# Designing a minibinder for an archaeal 8-oxo-dGTP diphosphatase

The chosen site on this archaeal 8-oxo-dGTP diphosphatase poses a problem of mixed chemistry. Greasy prolines, valines and a phenylalanine lie among glutamates and exposed backbone groups. A binder has to cover the nonpolar surface without leaving polar atoms cut off from both water and a partner.

Target sequence: MSHPISVVLAAIVQEGNLIIIKRREGSLAGFYGLPGGKIEHHEHLQEAIIREVKEETNIDAKFEELISVISEVVISGEERKHFLLHLCRLKPLTRSLGGEELASWVPLSDIGSLPIIPSDLRMITDIIQAKRRGYYDCVMRKNEEGVVLEKFLLVHPFNKA

Starting binder, 81 residues: MKLEEVKKEVEEGLKKAIKNKSYSEALFALEEAYDLADSEEAKEYVIKEAKKYGKPHINPEGNLGIVVTPKGHKEFMKEAQ

Computed backbone of the complex, before any changes:
């Protein structure tokens, strides 16, 4: 079993629209998800998410807040991968999309009509929209056809006075 | 909920999801109906309906999840046209 992988994910909302990416490759091709990626060796969290957003969407963005941490275990056959996801809120400084991925501004009201990776959908509905910030335990099981969310549990809420 | 109540809940939930063109709403309605079902017959009914939109999966806690796929999404959107 490998060590957990540190990942950043971006919540970028403007005028009720969220940036979301359609995956092109891998076992999750055709699914939608939040922009993000692995934290590189010499990066702090802010640097990583700003870089990933620029690379994937061409958006220049300002880091605002770390809004949740999700400990995600993904089970695929005999393989188990563990990701420590850092969900970050950013303010877009530009609006024109591009970059390496198929990025779109999607109205939050339309999110439910897309085939979103189930853990990402719960992050969007529970955390970004409903503001249930905190530490989460998450378990997903996937195969070549798709993915099922087995657990998405708020373990410790982040309270904001 | 008894079987006939579960059938009604599933029909109403799917009709609403279709009207809203919301795949996730359809899946949530099915998963909720399974949780409320009080017999194996009612649970099997929900599983049969879930197969139209994805692959039903019973997690270790005994709850229904439906494998989310682009193919299942396409099947749902055909009905929601």
């Amino acid at each position: 079993m490998s060590h957990p992988i540190s990942v950043v994910l971006a919540a970028i909302v403007q005028e009720g629209n969220l940036i979301i990416i359609k995956r092109r490759e891998g076992s999750l091709a055709g699914f939608y998800g939040l922009p993000g990626g692995k934290i590189e060796h010499h990066e702090h969290l802010q640097e990583a998410i700003i870089r990933e957003v620029k690379e994937e969407t061409n958006i220049d963005a300002k880091f605002e807040e770390l809004i949740s941490v999700i400990s995600e275990v993904v089970i695929s056959g005999e393989e188990r991968k563990h990701f420590l996801l850092h969900l970050c809120r950013l303010k877009p400084l530009t609006r024109s999309l591009g970059g390496e991925e198929l990025a779109s501004w999607v109205p939050l009201s339309d999110i439910g009509s897309l085939p979103i990776i189930p853990s990402d959908l719960r992050m969007i509905t529970d955390i970004i929209q409903a503001k249930r910030r905190g530490y989460y335990d998450c378990v997903m099981r996937k195969n070549e056809e798709g993915v099922v969310l087995e657990k998405f549990l708020l373990v410790h809420p982040f309270n904001k006075a | 909920m008894k079987l006939e109540e579960v059938k009604k809940e599933v029909e109403e939930g799917l009709k609403k999801a279709i009207k809203n063109k919301s795949y996730s709403e359809a899946l949530f309605a099915l998963e909720e109906a399974y949780d409320l079902a009080d017999s194996e017959e009612a649970k099997e009914y929900v599983i049969k309906e879930a197969k139209k939109y994805g692959k039903p999966h019973i997690n270790p806690e005994g709850n229904l999840g439906i494998v989310v796929t682009p193919k299942g999404h396409k099947e749902f959107m055909k009905e929601a046209q």

All structures and binding outcomes here are computed by a model, and none is measured in the laboratory.

The binder starts with His57 and Asn59 against the target's Glu150, and with Val67 and Val68 along the target strand containing Val147. Binder residues 23 and 24 meet the target helix at Gly112, while Pro70 and His73 reach the target's Phe31 and Pro115, respectively. Each design makes one or two swaps in the working design, the best so far, and is compared with it.

## Design 1: position 35

Changing aspartate 35 to asparagine is predicted to boost binding, and the swap enters the working design.

This residue, in the binder's second helix, has no lasting contact with the target in either form. The swap removes a negative charge while preserving shape. Elsewhere, the binder's Val68 loses the target's Pro118, and its Pro70 loses Gly30, so the contacts do not explain the gain.

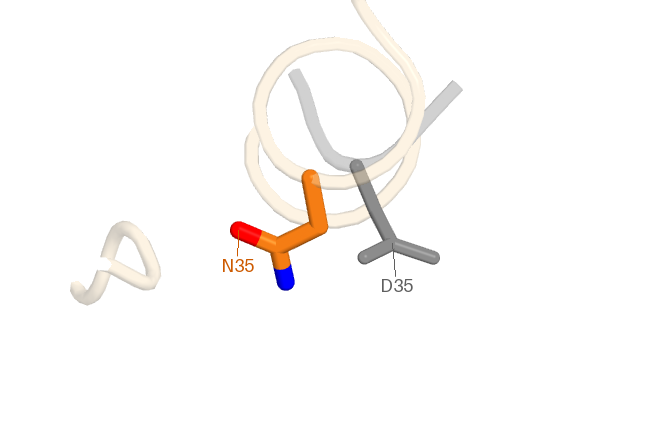
Aspartate 35 to asparagine, with the old side chain gray and the new one orange; target residues, blue in the close-ups, are too distant to appear here. Dashes in these pictures mark polar contacts in a single prediction; the discussion ignores those that don't recur across predictions.

## Design 2: positions 23 and 70

Tyrosine 23 to arginine and proline 70 to leucine together give a predicted gain. Both are carried forward.

Binder residue 23 keeps its backbone hydrogen bond to the target's Gly112. In the binder's fourth helix, Pro70 touched only Phe31, whereas the longer Leu70 spans the target's Gly30, Phe31 and Pro115. The binder's Asn59 also gains a hydrogen bond to the Glu150 backbone, although its Ser24 loses one to Gly112. Better nonpolar coverage is a plausible explanation, but neither swap is tested alone.

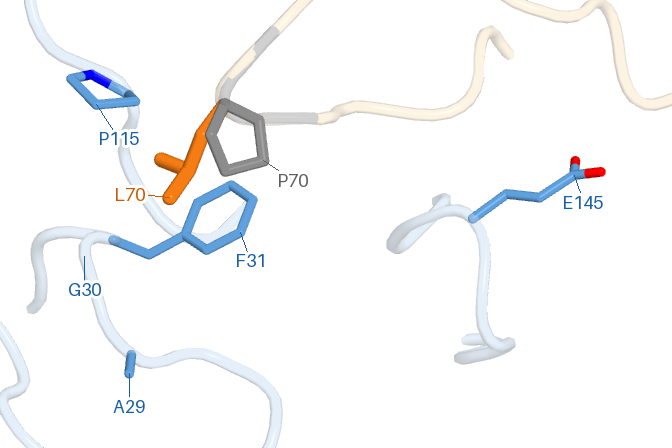
Proline 70 to leucine, with the target's Gly30, Phe31 and Pro115.

## Design 3: positions 24 and 66

With serine 24 to glutamine and isoleucine 66 to leucine, the design scores below the working design and is set aside.

Gln24 rests against the target's Leu121, as serine did. Leu66, in the binder's second strand, only grazes the target's Val147 and Val148, just like isoleucine. These unchanged contacts leave the loss unexplained.

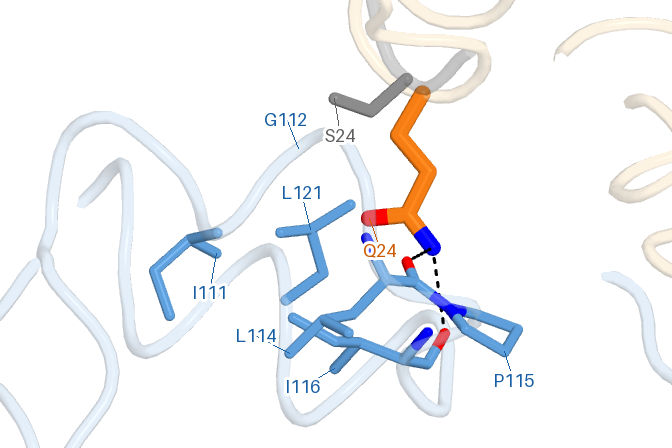
Serine 24 to glutamine, near the target's Gly112, Ile116 and Leu121.

## Design 4: position 23

Swapping arginine 23 to lysine is expected to make a stronger binder, which becomes the working design.

Both residues are positively charged, and both bond to the target's Gly112 through the backbone, which needs no particular side chain. The gain belongs to this swap, but no new contact accounts for it.

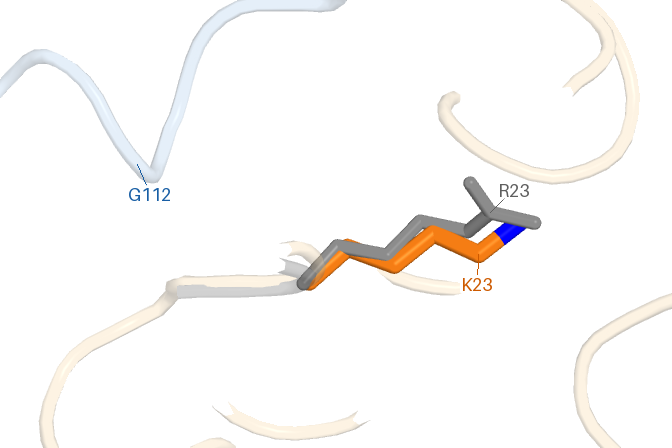
Arginine 23 to lysine, beside the target's Gly112.

## Design 5: position 73

Histidine 73 to lysine brings a large predicted loss, so histidine stays.

His73, in the binder's fourth helix, hydrogen-bonds to the backbone of the target's Ser113 and lies against Ser113, Leu114 and Pro115. With lysine, the model cannot place the binder reliably, so the new contacts are unknown. A ring offers a flat face and a firmly positioned polar group, a combination that a flexible, charged chain probably cannot reproduce.

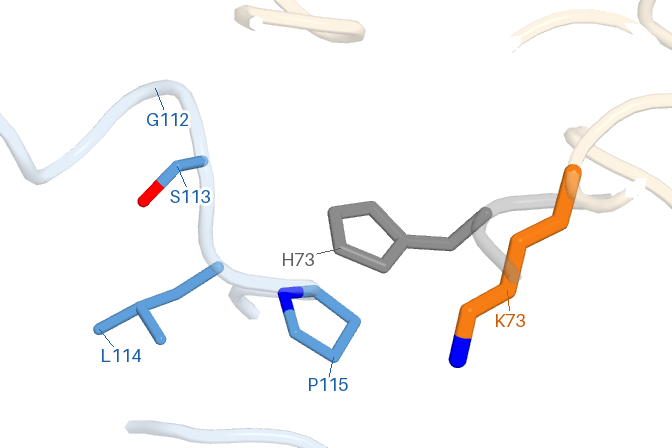
Histidine 73 to lysine, with the variant overlaid on the earlier pose beside the target's Ser113, Leu114 and Pro115.

## Design 6: positions 59 and 67

Combining asparagine 59 to leucine with valine 67 to threonine is predicted to diminish binding sharply. Neither is kept.

Leu59, in the binder's first strand, still touches the target's Glu150 but has no side-chain group to bond with its backbone. Thr67 trades a methyl for a hydroxyl and shifts from the target's Gly146 and Val148 to Glu145, Gly146 and Val147. The binder's His57 also loses Val148 and Glu150, hydrogen bond included. Putting grease by a charge and a hydroxyl by valines may unsettle this whole edge, though the swaps' separate effects are unknown.

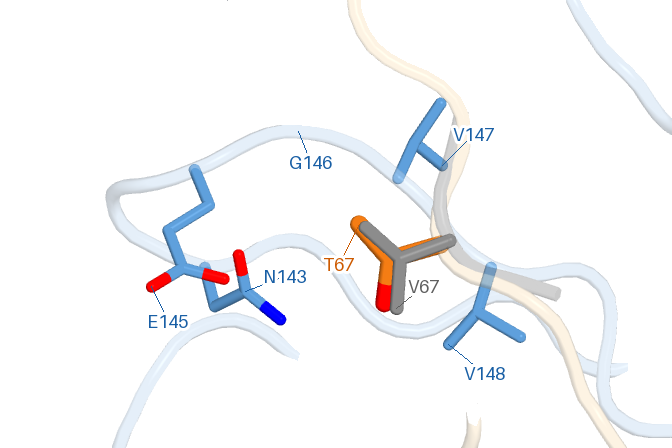
Valine 67 to threonine, along the target's Glu145, Gly146, Val147 and Val148.

## Design 7: position 59

The swap of asparagine 59 to aspartate is expected to give a weaker binder, and asparagine remains.

Asp59 stays against the target's Glu150 but loses the hydrogen bond to its backbone, while the binder's Val67 slips off Val148. Aspartate lacks asparagine's hydrogen-bond donor and brings a negative charge next to a glutamate. Either could explain the loss.

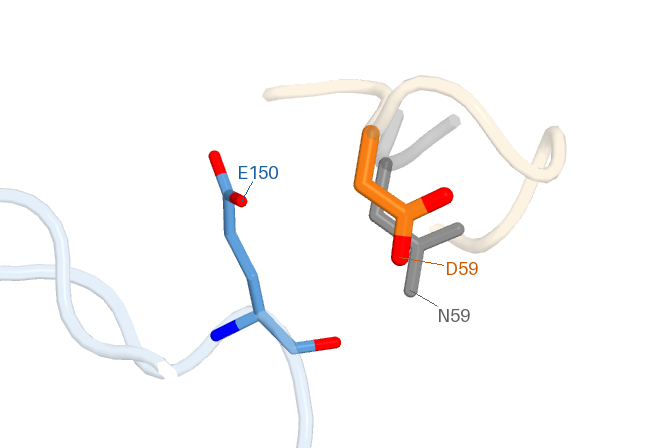
Asparagine 59 to aspartate, beside the target's Glu150.

## Design 8: positions 23 and 61

A design carrying lysine 23 to tyrosine and glutamate 61 to aspartate scores above the working design and replaces it.

Tyr23 restores the starting residue and retains the backbone bond to the target's Gly112. In a binder loop, Glu61 brushed the target's Lys151, while the shorter Asp61 has no persistent contact. Elsewhere, the binder's Ser24 regains its backbone bond to Gly112, Pro60 meets Glu150, and Val67 recovers Val147. Some contacts disappear, including Asn59's hydrogen bond, which is evidently dispensable here. The binder may sit better overall, but neither swap can take the credit alone.

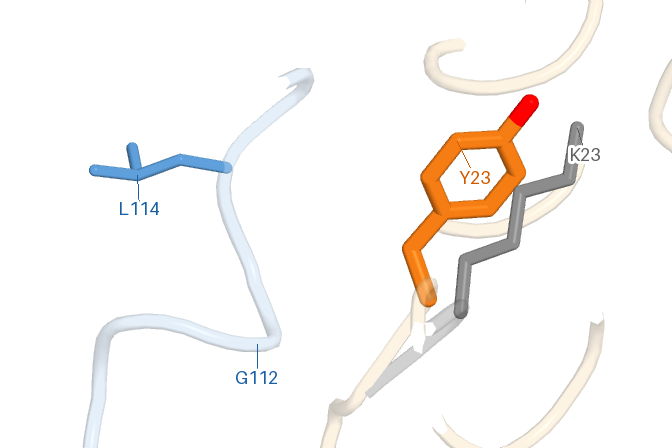
Lysine 23 to tyrosine, near the target's Gly112 and Leu114.

## Design 9: positions 21 and 77

A large predicted loss follows lysine 21 to leucine and methionine 77 to tyrosine. Both are discarded.

Binder residue 21, in a loop, only skims the target's Ser113 before and after. Met77, in the fourth helix, skims it too, while Tyr77 makes no stable contact. Such marginal contacts cannot explain the drop, although the lost positive charge or the bulky ring might act indirectly.

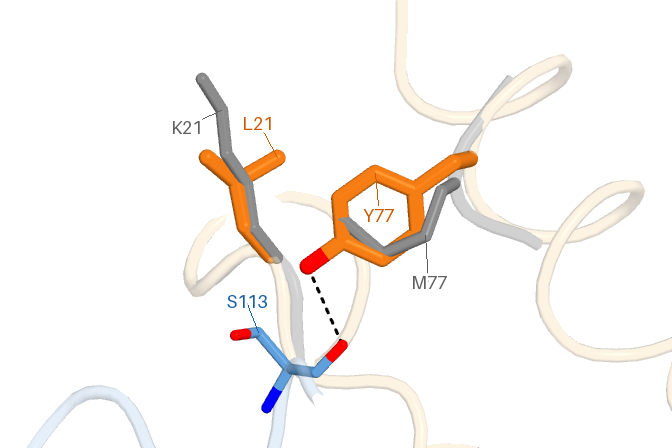
Lysine 21 to leucine and methionine 77 to tyrosine, with the target's Ser113.

## Design 10: positions 68 and 70

Valine 68 to leucine, paired with leucine 70 to arginine, scores far below the working design, which stands.

Leu68 keeps valine's backbone bond to the target's Val147 and its contacts with Phe31 and Pro118, adding side-chain contact with Pro115 and Val147. Arg70 hydrogen-bonds to the target's Ala29 backbone and still touches Phe31, but gives up Gly30 and Pro115. Crowding at 68 or charge on a nonpolar patch could be responsible. Added contacts need not mean a better fit.

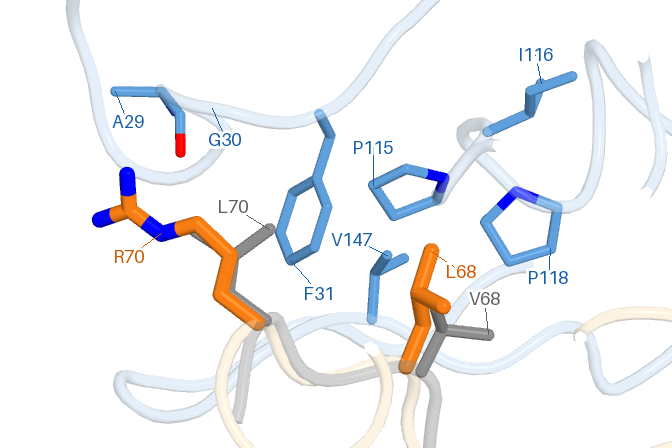
Valine 68 to leucine and leucine 70 to arginine, among the target's Ala29, Phe31, Pro115, Pro118 and Val147.

## Design 11: position 24

Serine 24 to threonine leaves predicted binding essentially unchanged, and serine is retained.

Thr24 preserves the backbone bond and close contact with the target's Gly112. It also reaches the target's Leu121, as does the binder's Phe28. There appears to be room for an extra methyl, but no clear reward for covering Leu121.

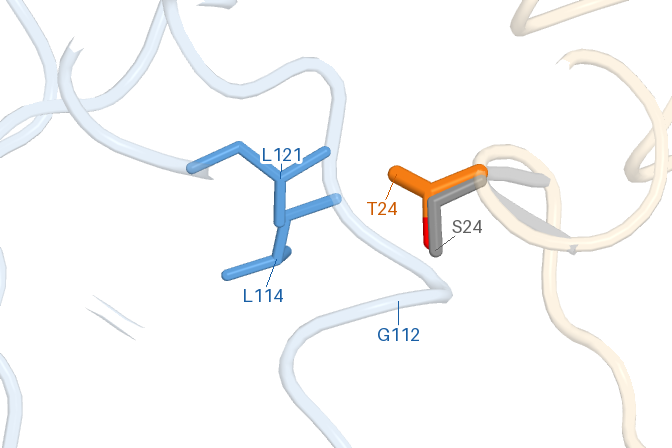
Serine 24 to threonine, with the target's Gly112, Leu114 and Leu121.

## Design 12: positions 24 and 73

Serine 24 to phenylalanine plus histidine 73 to tyrosine is predicted to diminish binding, so the pair is dropped.

Phe24 spreads over the target's Gly112, Pro115, Ile116 and Leu121, but the backbone bond to Gly112 is gone. Tyr73 keeps the bond to the target's Ser113 backbone and the Pro115 contact, and now also lies against Ser113 and Leu114. The bulk at 24 may obstruct a close backbone approach, though the larger ring at 73 could contribute.

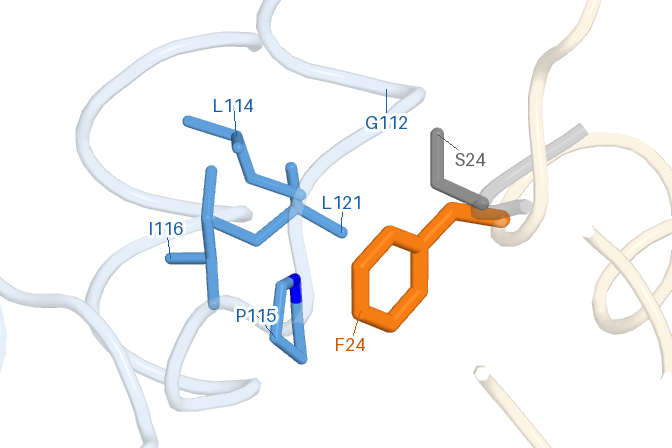
Serine 24 to phenylalanine, with the target's Gly112, Pro115, Ile116 and Leu121.

## Design 13: positions 21 and 23

With lysine 21 to glutamate and tyrosine 23 to arginine, the design is expected to be a much weaker binder and is not adopted.

Glu21 has only glancing contact with the target's Gly112 and Ser113, and Arg23 keeps the backbone bond to Gly112. The binder's Ser24 loses its own bond there and, with Phe28, meets Leu121. Arginine featured in an earlier gain, and both designs replacing Lys21 fare badly. That casts suspicion on the charge reversal without isolating it.

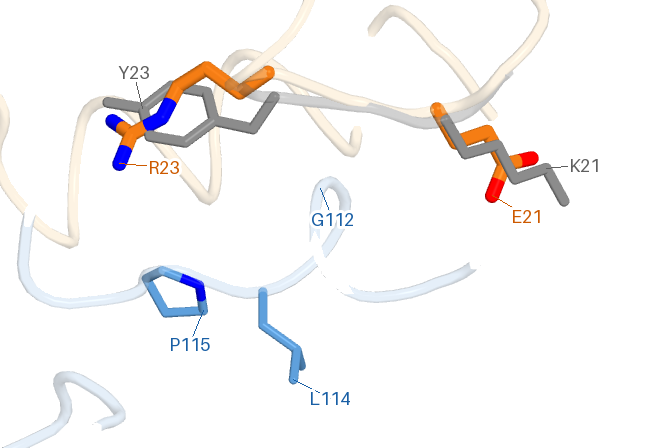
Tyrosine 23 to arginine and lysine 21 to glutamate, near the target's Gly112, Leu114 and Pro115.

## Design 14: position 77

After methionine 77 to lysine, the design scores about level with the working design, which keeps methionine.

The faint contact with the target's Ser113 disappears at no clear cost. This suggests a peripheral position where a flexible chain can be either nonpolar or charged.

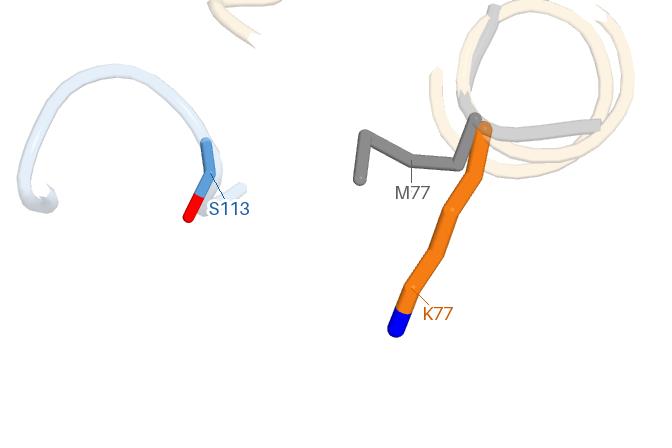
Methionine 77 to lysine, near the target's Ser113.

## Design 15: positions 59 and 70

Asparagine 59 to leucine together with leucine 70 to glutamate produces a steep predicted loss. Neither goes forward.

Before the swaps, Asn59 meets the target's Glu150 and Leu70 covers Gly30, Phe31 and Pro115. Afterward, the model finds no trustworthy binding arrangement. Each swap plausibly mismatches its surroundings, with grease facing charge at 59 and charge facing grease at 70.

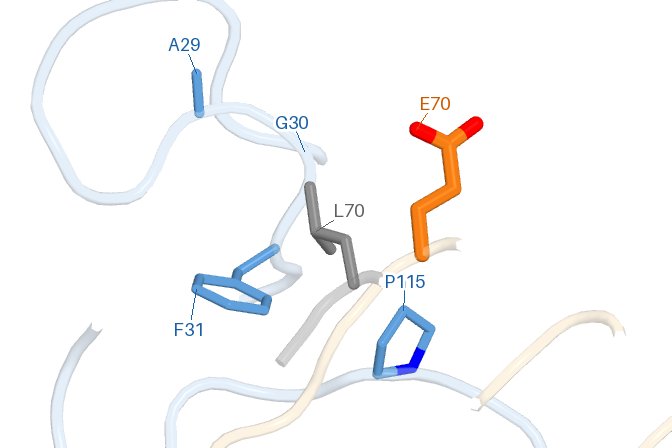
Leucine 70 to glutamate, with the target's Gly30, Phe31 and Pro115.

## Design 16: position 70

On its own, leucine 70 to tryptophan is predicted to diminish binding greatly, so leucine stays.

Trp70 touches the target's Gly30 and Pro115 but loses Phe31. The binder's Ser24 and Phe28 gain Leu121, and its Lys55 lies against Glu145, without making up the difference. Being hydrophobic seems insufficient here: the broad, rigid ring probably cannot settle where leucine does.

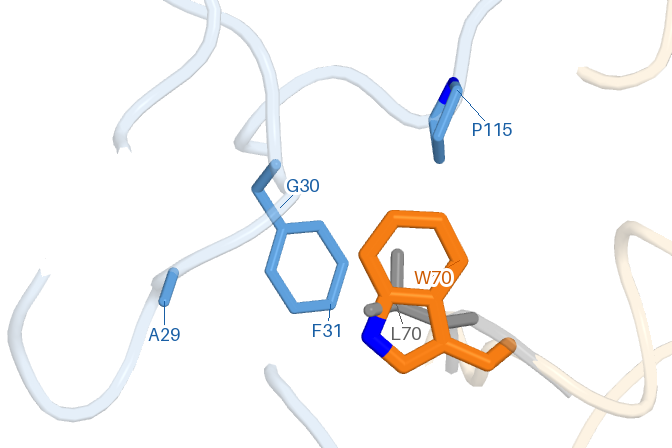
Leucine 70 to tryptophan, with the target's Gly30, Phe31 and Pro115.

## Design 17: positions 23 and 70

Tyrosine 23 to phenylalanine with leucine 70 to glutamate scores below the working design and is left behind.

Phe23 maintains the backbone bond to the target's Gly112, while Glu70 holds none of leucine's contacts. Uncovering the nonpolar patch is the likelier cause, although the swaps are not separated. The loss is milder than in design 15, hinting that Leu59 added to the damage there.

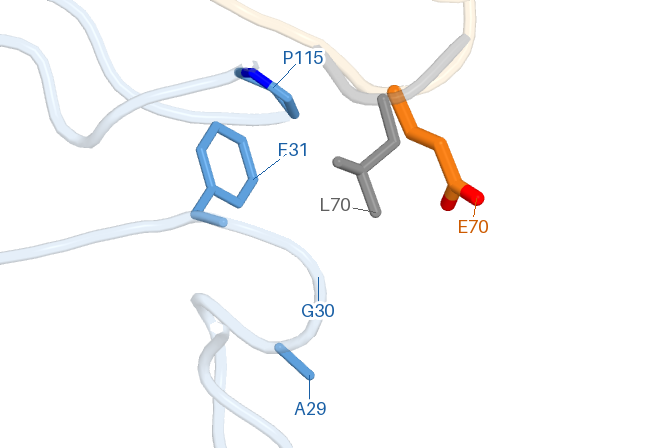
Leucine 70 to glutamate, near the target's Ala29, Gly30, Phe31 and Pro115.

## What this target wants from a binder

Design 8 is the best overall, with a confidently modelled interface and much stronger predicted binding than the start. Its net swaps are aspartate 35 to asparagine, glutamate 61 to aspartate and proline 70 to leucine.

Final binder: MKLEEVKKEVEEGLKKAIKNKSYSEALFALEEAYNLADSEEAKEYVIKEAKKYGKPHINPDGNLGIVVTLKGHKEFMKEAQ

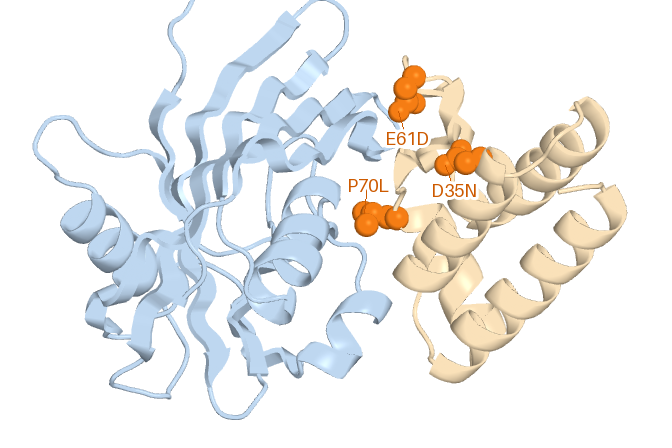
The final complex, with the target pale blue, the binder pale orange and side chains that differ from the start as orange spheres.

The predictions favor a medium-sized nonpolar side chain at binder position 70, where leucine covers the target's Gly30, Phe31 and Pro115. Valines at 67 and 68 follow the target's Val147 strand, with Val68 bonding to its backbone. Their alternatives appear only in losing pairs.

At the target helix, the predictions favor histidine at binder position 73, bonded to the Ser113 backbone, and a small serine or threonine at 24. Position 23 holds Gly112 through its backbone with varied side chains. By the target's glutamates, the favored design uses polar partners: a Lys55 salt bridge to Glu145, a His57 hydrogen bond to Glu150, and neutral Asn59 alongside. Away from the interface, Asn35 is preferred to aspartate.

The predictions argue against tryptophan at 70, lysine at 73 and aspartate at 59. Paired swaps also caution against charge at 70, leucine at 59, bulk at 24 and replacing Lys21.